Target, a GntR family transcriptional regulator from Anaerococcus (possibly one domain of it): MNFKVLDKKSKEKTKEYVIRNMVYNIEFLNLEPGEKISENQISELLNLSRTPVREAFTSLRANLLIDVKPQIGTFISYFDIDMSKELLFFRSSLEEKAVIEVCKKDCLDNLEVFKKIIEKEKILHSSKEFEELLALDNKFHNLIFEELGYRKIPSIIENNTSYLVRMRILRLKANIREKNYIDEHEKILQFIINKDAENASKILKNHINELVDDMNELSEKYPDYFKSYN

Starting minibinder, 89 residues: MTEDEILQILQALSPEEQREYFIEYVSELVEAGDQEGISFFSKASYKAAEELGDEVNAEKMFDFYVAFKKDGPKMTKEELKEMFRRYLG

Computed backbone of the complex, before any changes:
């Protein structure tokens, strides 16, 4: 186990601190899919009592990050392609609707911010700065909602698709797409600039759902991370 | 210096003091020719500023970090000082 203990933030509740540590270590694959864990183990690692850890595990289970198998143990969730398709349907449906509405605007409030994000992605991709690349990708997609004045929806999506972050990180580390996803960000922005809602939403849907195809390739490279299929 | 120590330092500072501290410490690293230090400190500082909700500072620190990653490793000490003055000065 290569668990990184994060520092507690000012005014952070103990339960929130445990969740943040667990989510970080799960998302960046310090806790690997299929790995067995326990409340006692996490309590010892974080030097905390079991109560806030147990409460955190309830939240992690609800977010599909851990599986509790009664009388057997608690495990980091395997990658599941069918579950991922459902979560991507959730995400893409919201983003497709948002980008269609953005195309109806007279002008973009954040055009230069979109451009800066893409420029930074191009620079950092060659440096393999995976955390920063993930954050920039999130900012790009979130900015579509921000163009409509929607600040809550990005957090709802993030809180309900944490399961997918592990695969996005692994895809970056395996360099499956190289920088093609950045080229897709450029195309999406161009369609938005041209107010081409049909093509903007079509390419955005395909862009988001590429993760499913990449999971098939990842399953060949990392078979132990994936739920077994006959 | 660790990421956690940087966060603690910035947390105790006003947004203006955070910028001054960043500029001063980066200047010292540039004088020393410490490219690994510049990369680490600028990255850790923007993450700390984000965590603290200082969006303006986080953006400026991140923009410096990205600019350094683009061209900084290929620069001489004097070129790096020039970039620092132009970008942050």

The site had two parts. One was a target loop running from Asp7 to Ser10. The other was a mostly helical surface where the target's nonpolar Ile123, Leu124 and Leu136 lay among its charged Lys120, Glu129, Glu131 and Glu132. The binder met the loop with helices 1 and 3, and the helical surface with helices 3 and 4.

All structures and outcomes here came from computation, with no affinity measured. Each step was compared with the baseline, the best design up to that point.

The first step swapped leucine 7 to phenylalanine in binder helix 1, and predicted affinity stayed about level. Neither side chain made steady contact with the target, so the ring apparently had little to offer in this setting. The swap was set aside.

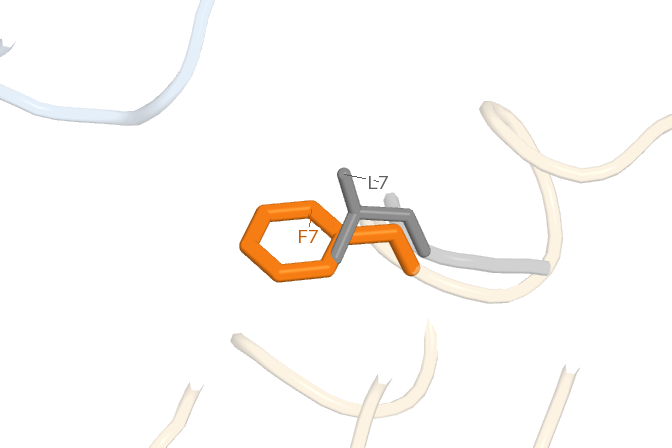
Binder leucine 7 to phenylalanine, with the old side chain in gray and the new in orange; target residues, blue in the close-ups, are too distant to appear here. Throughout, dashed lines are the polar contacts of just the one model drawn; the description keeps to bonds found in a majority of the models.

Next came phenylalanine 62 to tyrosine in helix 4. Predicted affinity fell sharply. The phenylalanine had rested against the target's Lys120, Leu124 and Leu136, whereas the tyrosine variant could not be placed reliably on the target. Tyrosine adds only a hydroxyl, which suggests that this largely nonpolar patch lacked either room or a hydrogen-bond partner for it. Phe62 stayed.

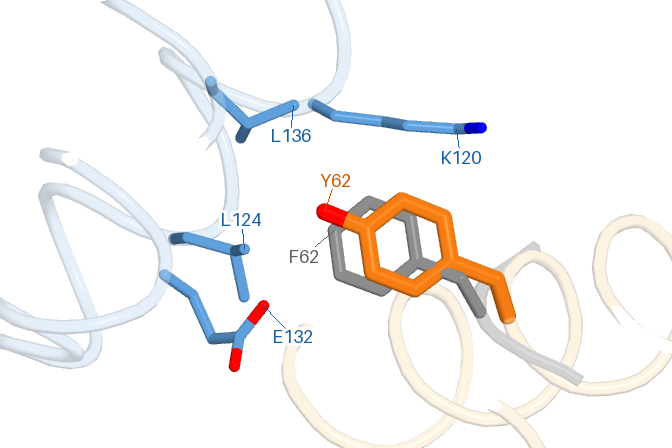
Binder phenylalanine 62 to tyrosine, with target Lys120, Leu124, Glu132 and Leu136.

With aspartate 4 to histidine in helix 1, predicted affinity rose. The aspartate had pressed against the target's Asp7, putting two negative charges close together. Histidine preserved the packing and formed a hydrogen bond with that residue. Trading repulsion for a compatible polar contact probably explained the gain, and His4 entered the baseline.

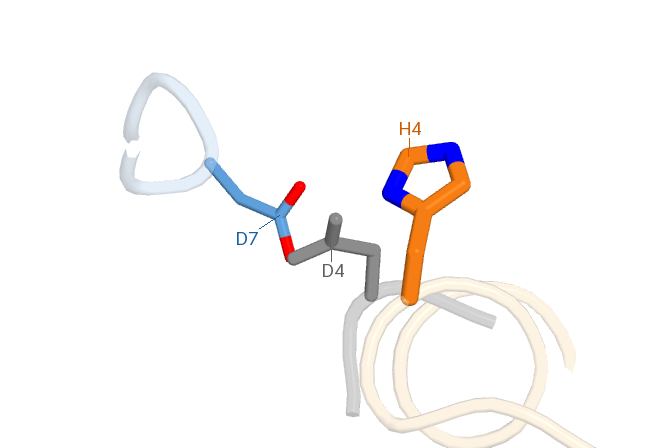
Binder aspartate 4 to histidine, beside target Asp7.

The following step changed glutamate 51 to leucine in helix 3, and predicted affinity rose steeply. The glutamate, salt-bridged to the target's Lys9 in the starting design, had only packed against it in the baseline. Leucine also lay against that lysine, while its backbone made a hydrogen bond to the backbone of target Ser10. Lysine has a long hydrocarbon stem, which may have suited a nonpolar neighbor better. The swap was carried forward, even though binder Lys47 now came near another positive charge, target Lys4.

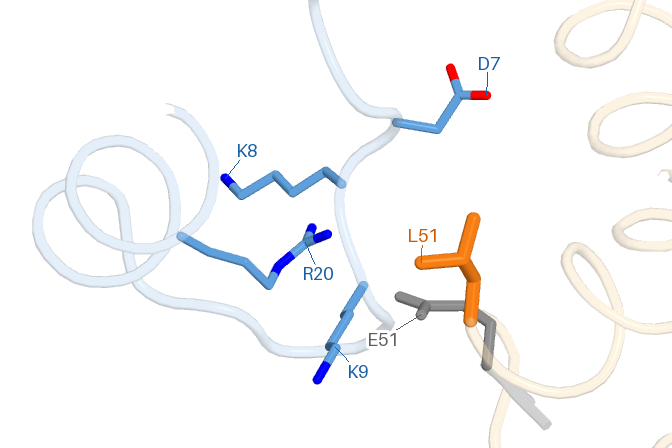
Binder glutamate 51 to leucine, with target Asp7, Lys8, Lys9 and Arg20.

Two helix 3 swaps were then made together, leucine 51 to glutamine and leucine 52 to glutamine. A large fall in predicted affinity followed. Gln51 still touched target Lys9, but its backbone bond to target Ser10 was gone, as was Leu52's faint contact with that serine. Polar amides plausibly suited the loop less well, though the loss could not be divided between the swaps. Both leucines were retained.

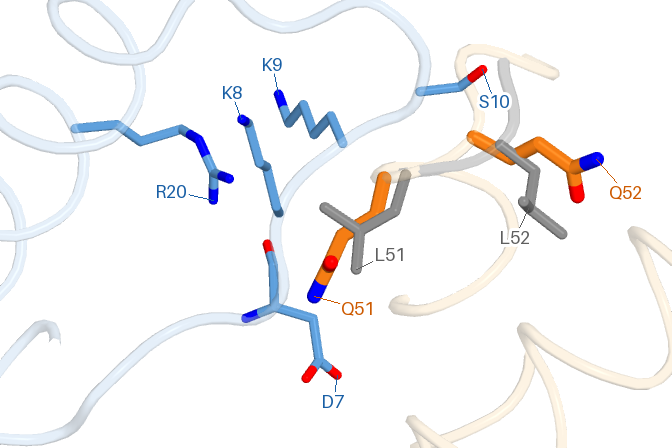
Binder leucines 51 and 52 to glutamine, with target Asp7, Lys8, Lys9, Ser10 and Arg20.

Leucine 7 to phenylalanine was tried again, now with phenylalanine 84 to alanine in helix 5, and predicted affinity rose. By this stage binder Leu7 packed against target Asp7, and Phe7 did likewise. Position 84 had no lasting target contact before or after, while binder Leu51 gained one with target Asp7. The contacts did not reveal which swap mattered, and the first step had used a different background. Both swaps joined the baseline.

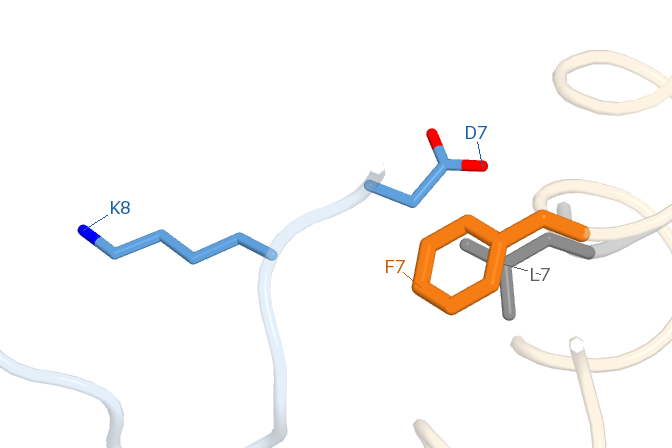
Binder leucine 7 to phenylalanine, near target Asp7 and Lys8.

Changing tyrosine 65 to threonine in helix 4 made predicted affinity fall. The tyrosine had hydrogen-bonded to target Glu129, while threonine made no consistent contact. Binder Lys69 gained packing against that glutamate, but binder Phe62 lost touch with target Leu124. A short, beta-branched residue may have filled the space poorly or unsettled the helix. The baseline kept Tyr65.

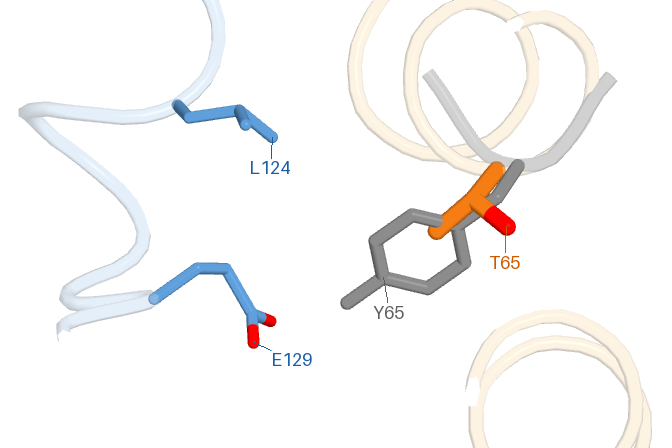
Binder tyrosine 65 to threonine, with target Leu124 and Glu129.

Histidine 4 to serine, paired with tyrosine 65 to tryptophan, left predicted affinity essentially unchanged. Serine hydrogen-bonded to target Asp7 as histidine had. Tryptophan replaced the tyrosine's hydrogen bond with packing against target Leu124, Glu129 and Glu132. Meanwhile, binder Leu51 lost its contacts with target Asp7 and Ser10, and binder Phe62 parted from target Leu124. Gains and losses may have canceled, and neither swap was adopted.

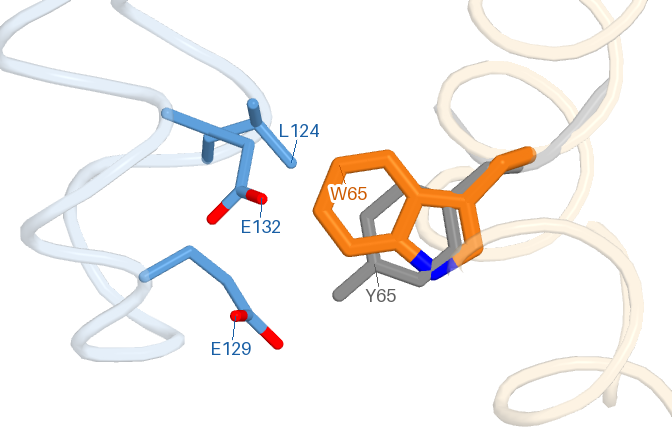
Binder tyrosine 65 to tryptophan, with target Leu124, Glu129 and Glu132.

After tyrosine 65 to histidine, predicted affinity held steady. Histidine maintained the hydrogen bond to target Glu129 and also leaned on it, and binder Lys43 added packing with target Glu132. One polar ring seemed able to stand in for the other. The baseline did not change.

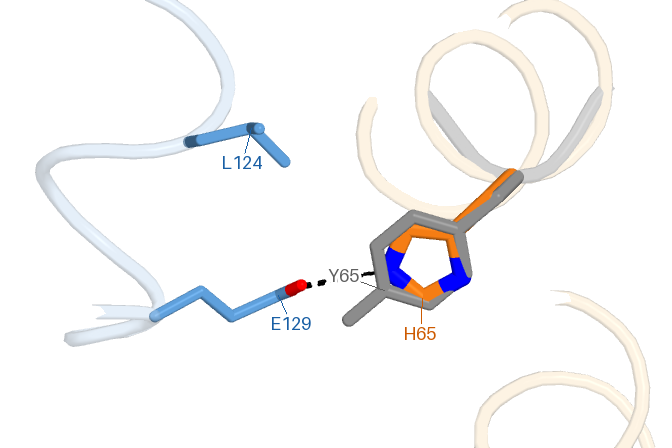
Binder tyrosine 65 to histidine, beside target Leu124 and Glu129.

The next swap, tyrosine 65 to leucine, hardly moved predicted affinity and was not kept. Leucine gave up the hydrogen bond and only grazed target Glu132, while binder Lys43 and Lys69 gained packing with target Glu132 and Glu129, respectively. The bond therefore appeared dispensable, leaving size or helix preference as likelier reasons for the threonine result.

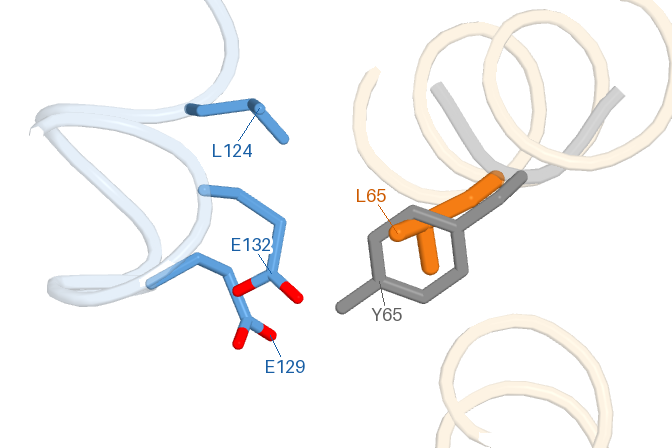
Binder tyrosine 65 to leucine, with target Leu124, Glu129 and Glu132.

In helix 3, leucine 52 to isoleucine gave about the same predicted affinity. The marginal contact with target Ser10 disappeared, along with the backbone bond between that serine and binder Leu51. This suggested that the bond contributed little by itself. Leu52 remained.

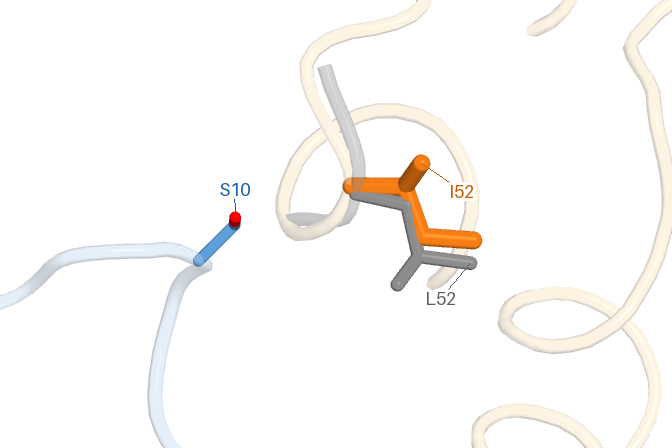
Binder leucine 52 to isoleucine, near target Ser10.

Another step combined leucine 51 to aspartate with valine 66 to tyrosine. Predicted affinity fell steeply, and the pair was discarded. Leu51 had contacted target Asp7, Lys9 and Ser10, while Val66 in helix 4 had nestled against target Lys120, Ile123 and Leu124. No dependable model of the new complex emerged. The aspartate may have repelled target Asp7, or the tyrosine may have been too bulky, but this step could not separate the two.

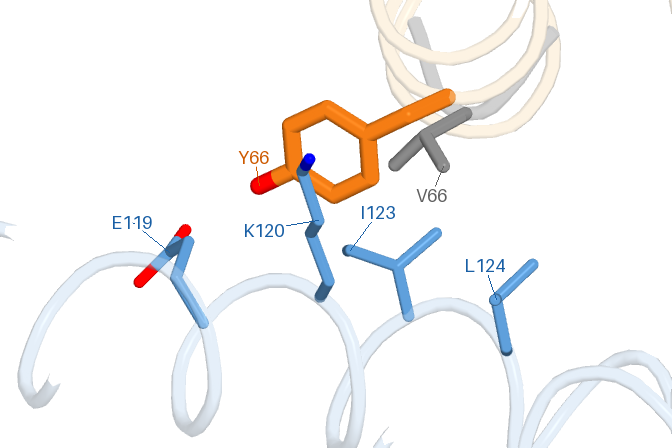
Binder valine 66 to tyrosine, with target Glu119, Lys120, Ile123 and Leu124.

Aspartate 63 to tryptophan, in helix 4, brought a large fall in predicted affinity. The aspartate had formed a salt bridge with target Lys120. Tryptophan lay against target Lys116 and Lys120, but that packing apparently could not replace the charge pairing. Asp63 was retained.

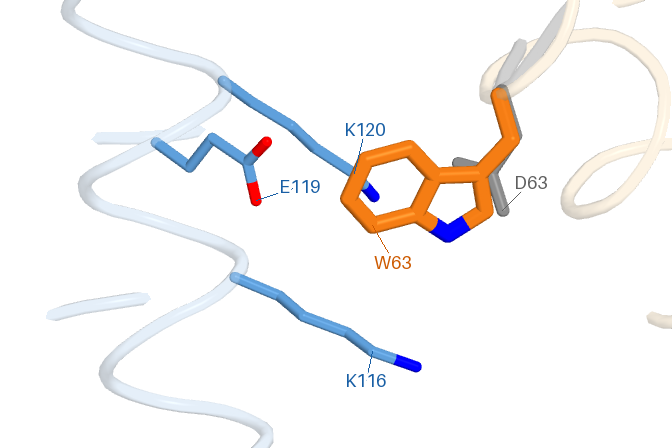
Binder aspartate 63 to tryptophan, with target Lys116, Glu119 and Lys120.

With leucine 51 to valine, predicted affinity was little changed, so leucine stayed. Valine still packed against target Asp7 and Lys9 but lacked the backbone bond to target Ser10. Nonpolar packing thus looked like the main benefit of replacing the original glutamate.

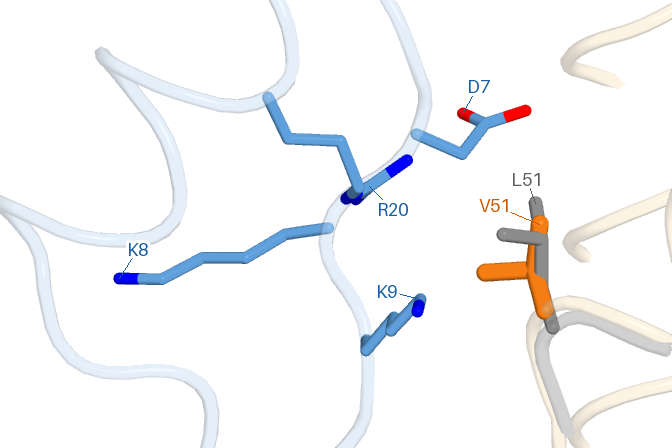
Binder leucine 51 to valine, with target Asp7, Lys8, Lys9 and Arg20.

Phenylalanine 62 to arginine came next, and predicted affinity fell far below the baseline. The ring had touched target Lys120, Leu124, Glu132 and Leu136; with arginine, the binding arrangement was uncertain. A charged group was probably costly to bury beside two leucines and a lysine, despite the nearby glutamate. The swap was dropped.

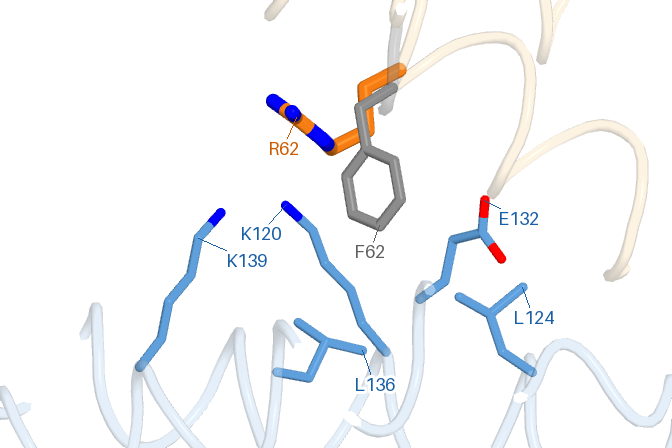
Binder phenylalanine 62 to arginine, with target Lys120, Leu124, Glu132, Leu136 and Lys139.

On swapping aspartate 63 to leucine, predicted affinity fell heavily. Leucine could not make the salt bridge to target Lys120, and the complex could not be modeled with confidence. Since leucine is much nearer aspartate in size than tryptophan is, the missing charge was the simplest explanation for both results. Asp63 stayed in place.

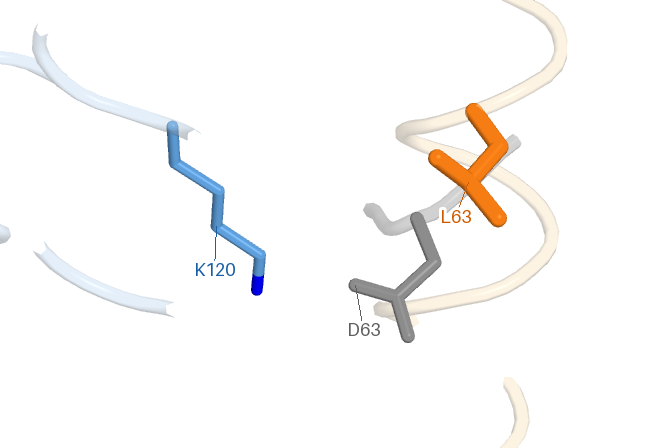
Binder aspartate 63 to leucine, beside target Lys120.

The best design overall carried aspartate 4 to histidine, leucine 7 to phenylalanine, glutamate 51 to leucine and phenylalanine 84 to alanine. Its predicted affinity was far above that of the start, and its interface was modeled confidently.

Final sequence: MTEHEIFQILQALSPEEQREYFIEYVSELVEAGDQEGISFFSKASYKAAELLGDEVNAEKMFDFYVAFKKDGPKMTKEELKEMARRYLG

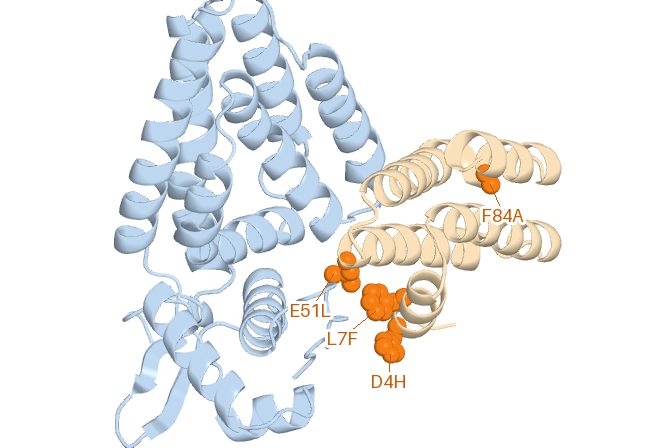
The final complex, with the target in pale blue, the binder in pale orange and side chains that differ from the start as orange spheres.

Against the target's helical surface, the predictions favored phenylalanine at binder position 62, on target Leu124 and Leu136, and a negatively charged aspartate at 63, opposite target Lys120. A compact valine fitted at 66, though it was changed only as part of a pair. Position 65 accepted tyrosine, histidine or leucine about equally. Binder Lys43, Tyr46, Lys47 and Lys69 engaged the target's glutamates, but their importance went untested.

At the target loop, the predictions favored a nonpolar leucine or valine at binder position 51 and a hydrogen-bond donor such as histidine at 4. Binder Phe7 and Ala84 were supported only as a pair. The choices they disfavored were an acid at 4 or 51, glutamines at 51 and 52 together, a hydroxyl or positive charge at 62, a nonpolar residue at 63, and threonine at 65.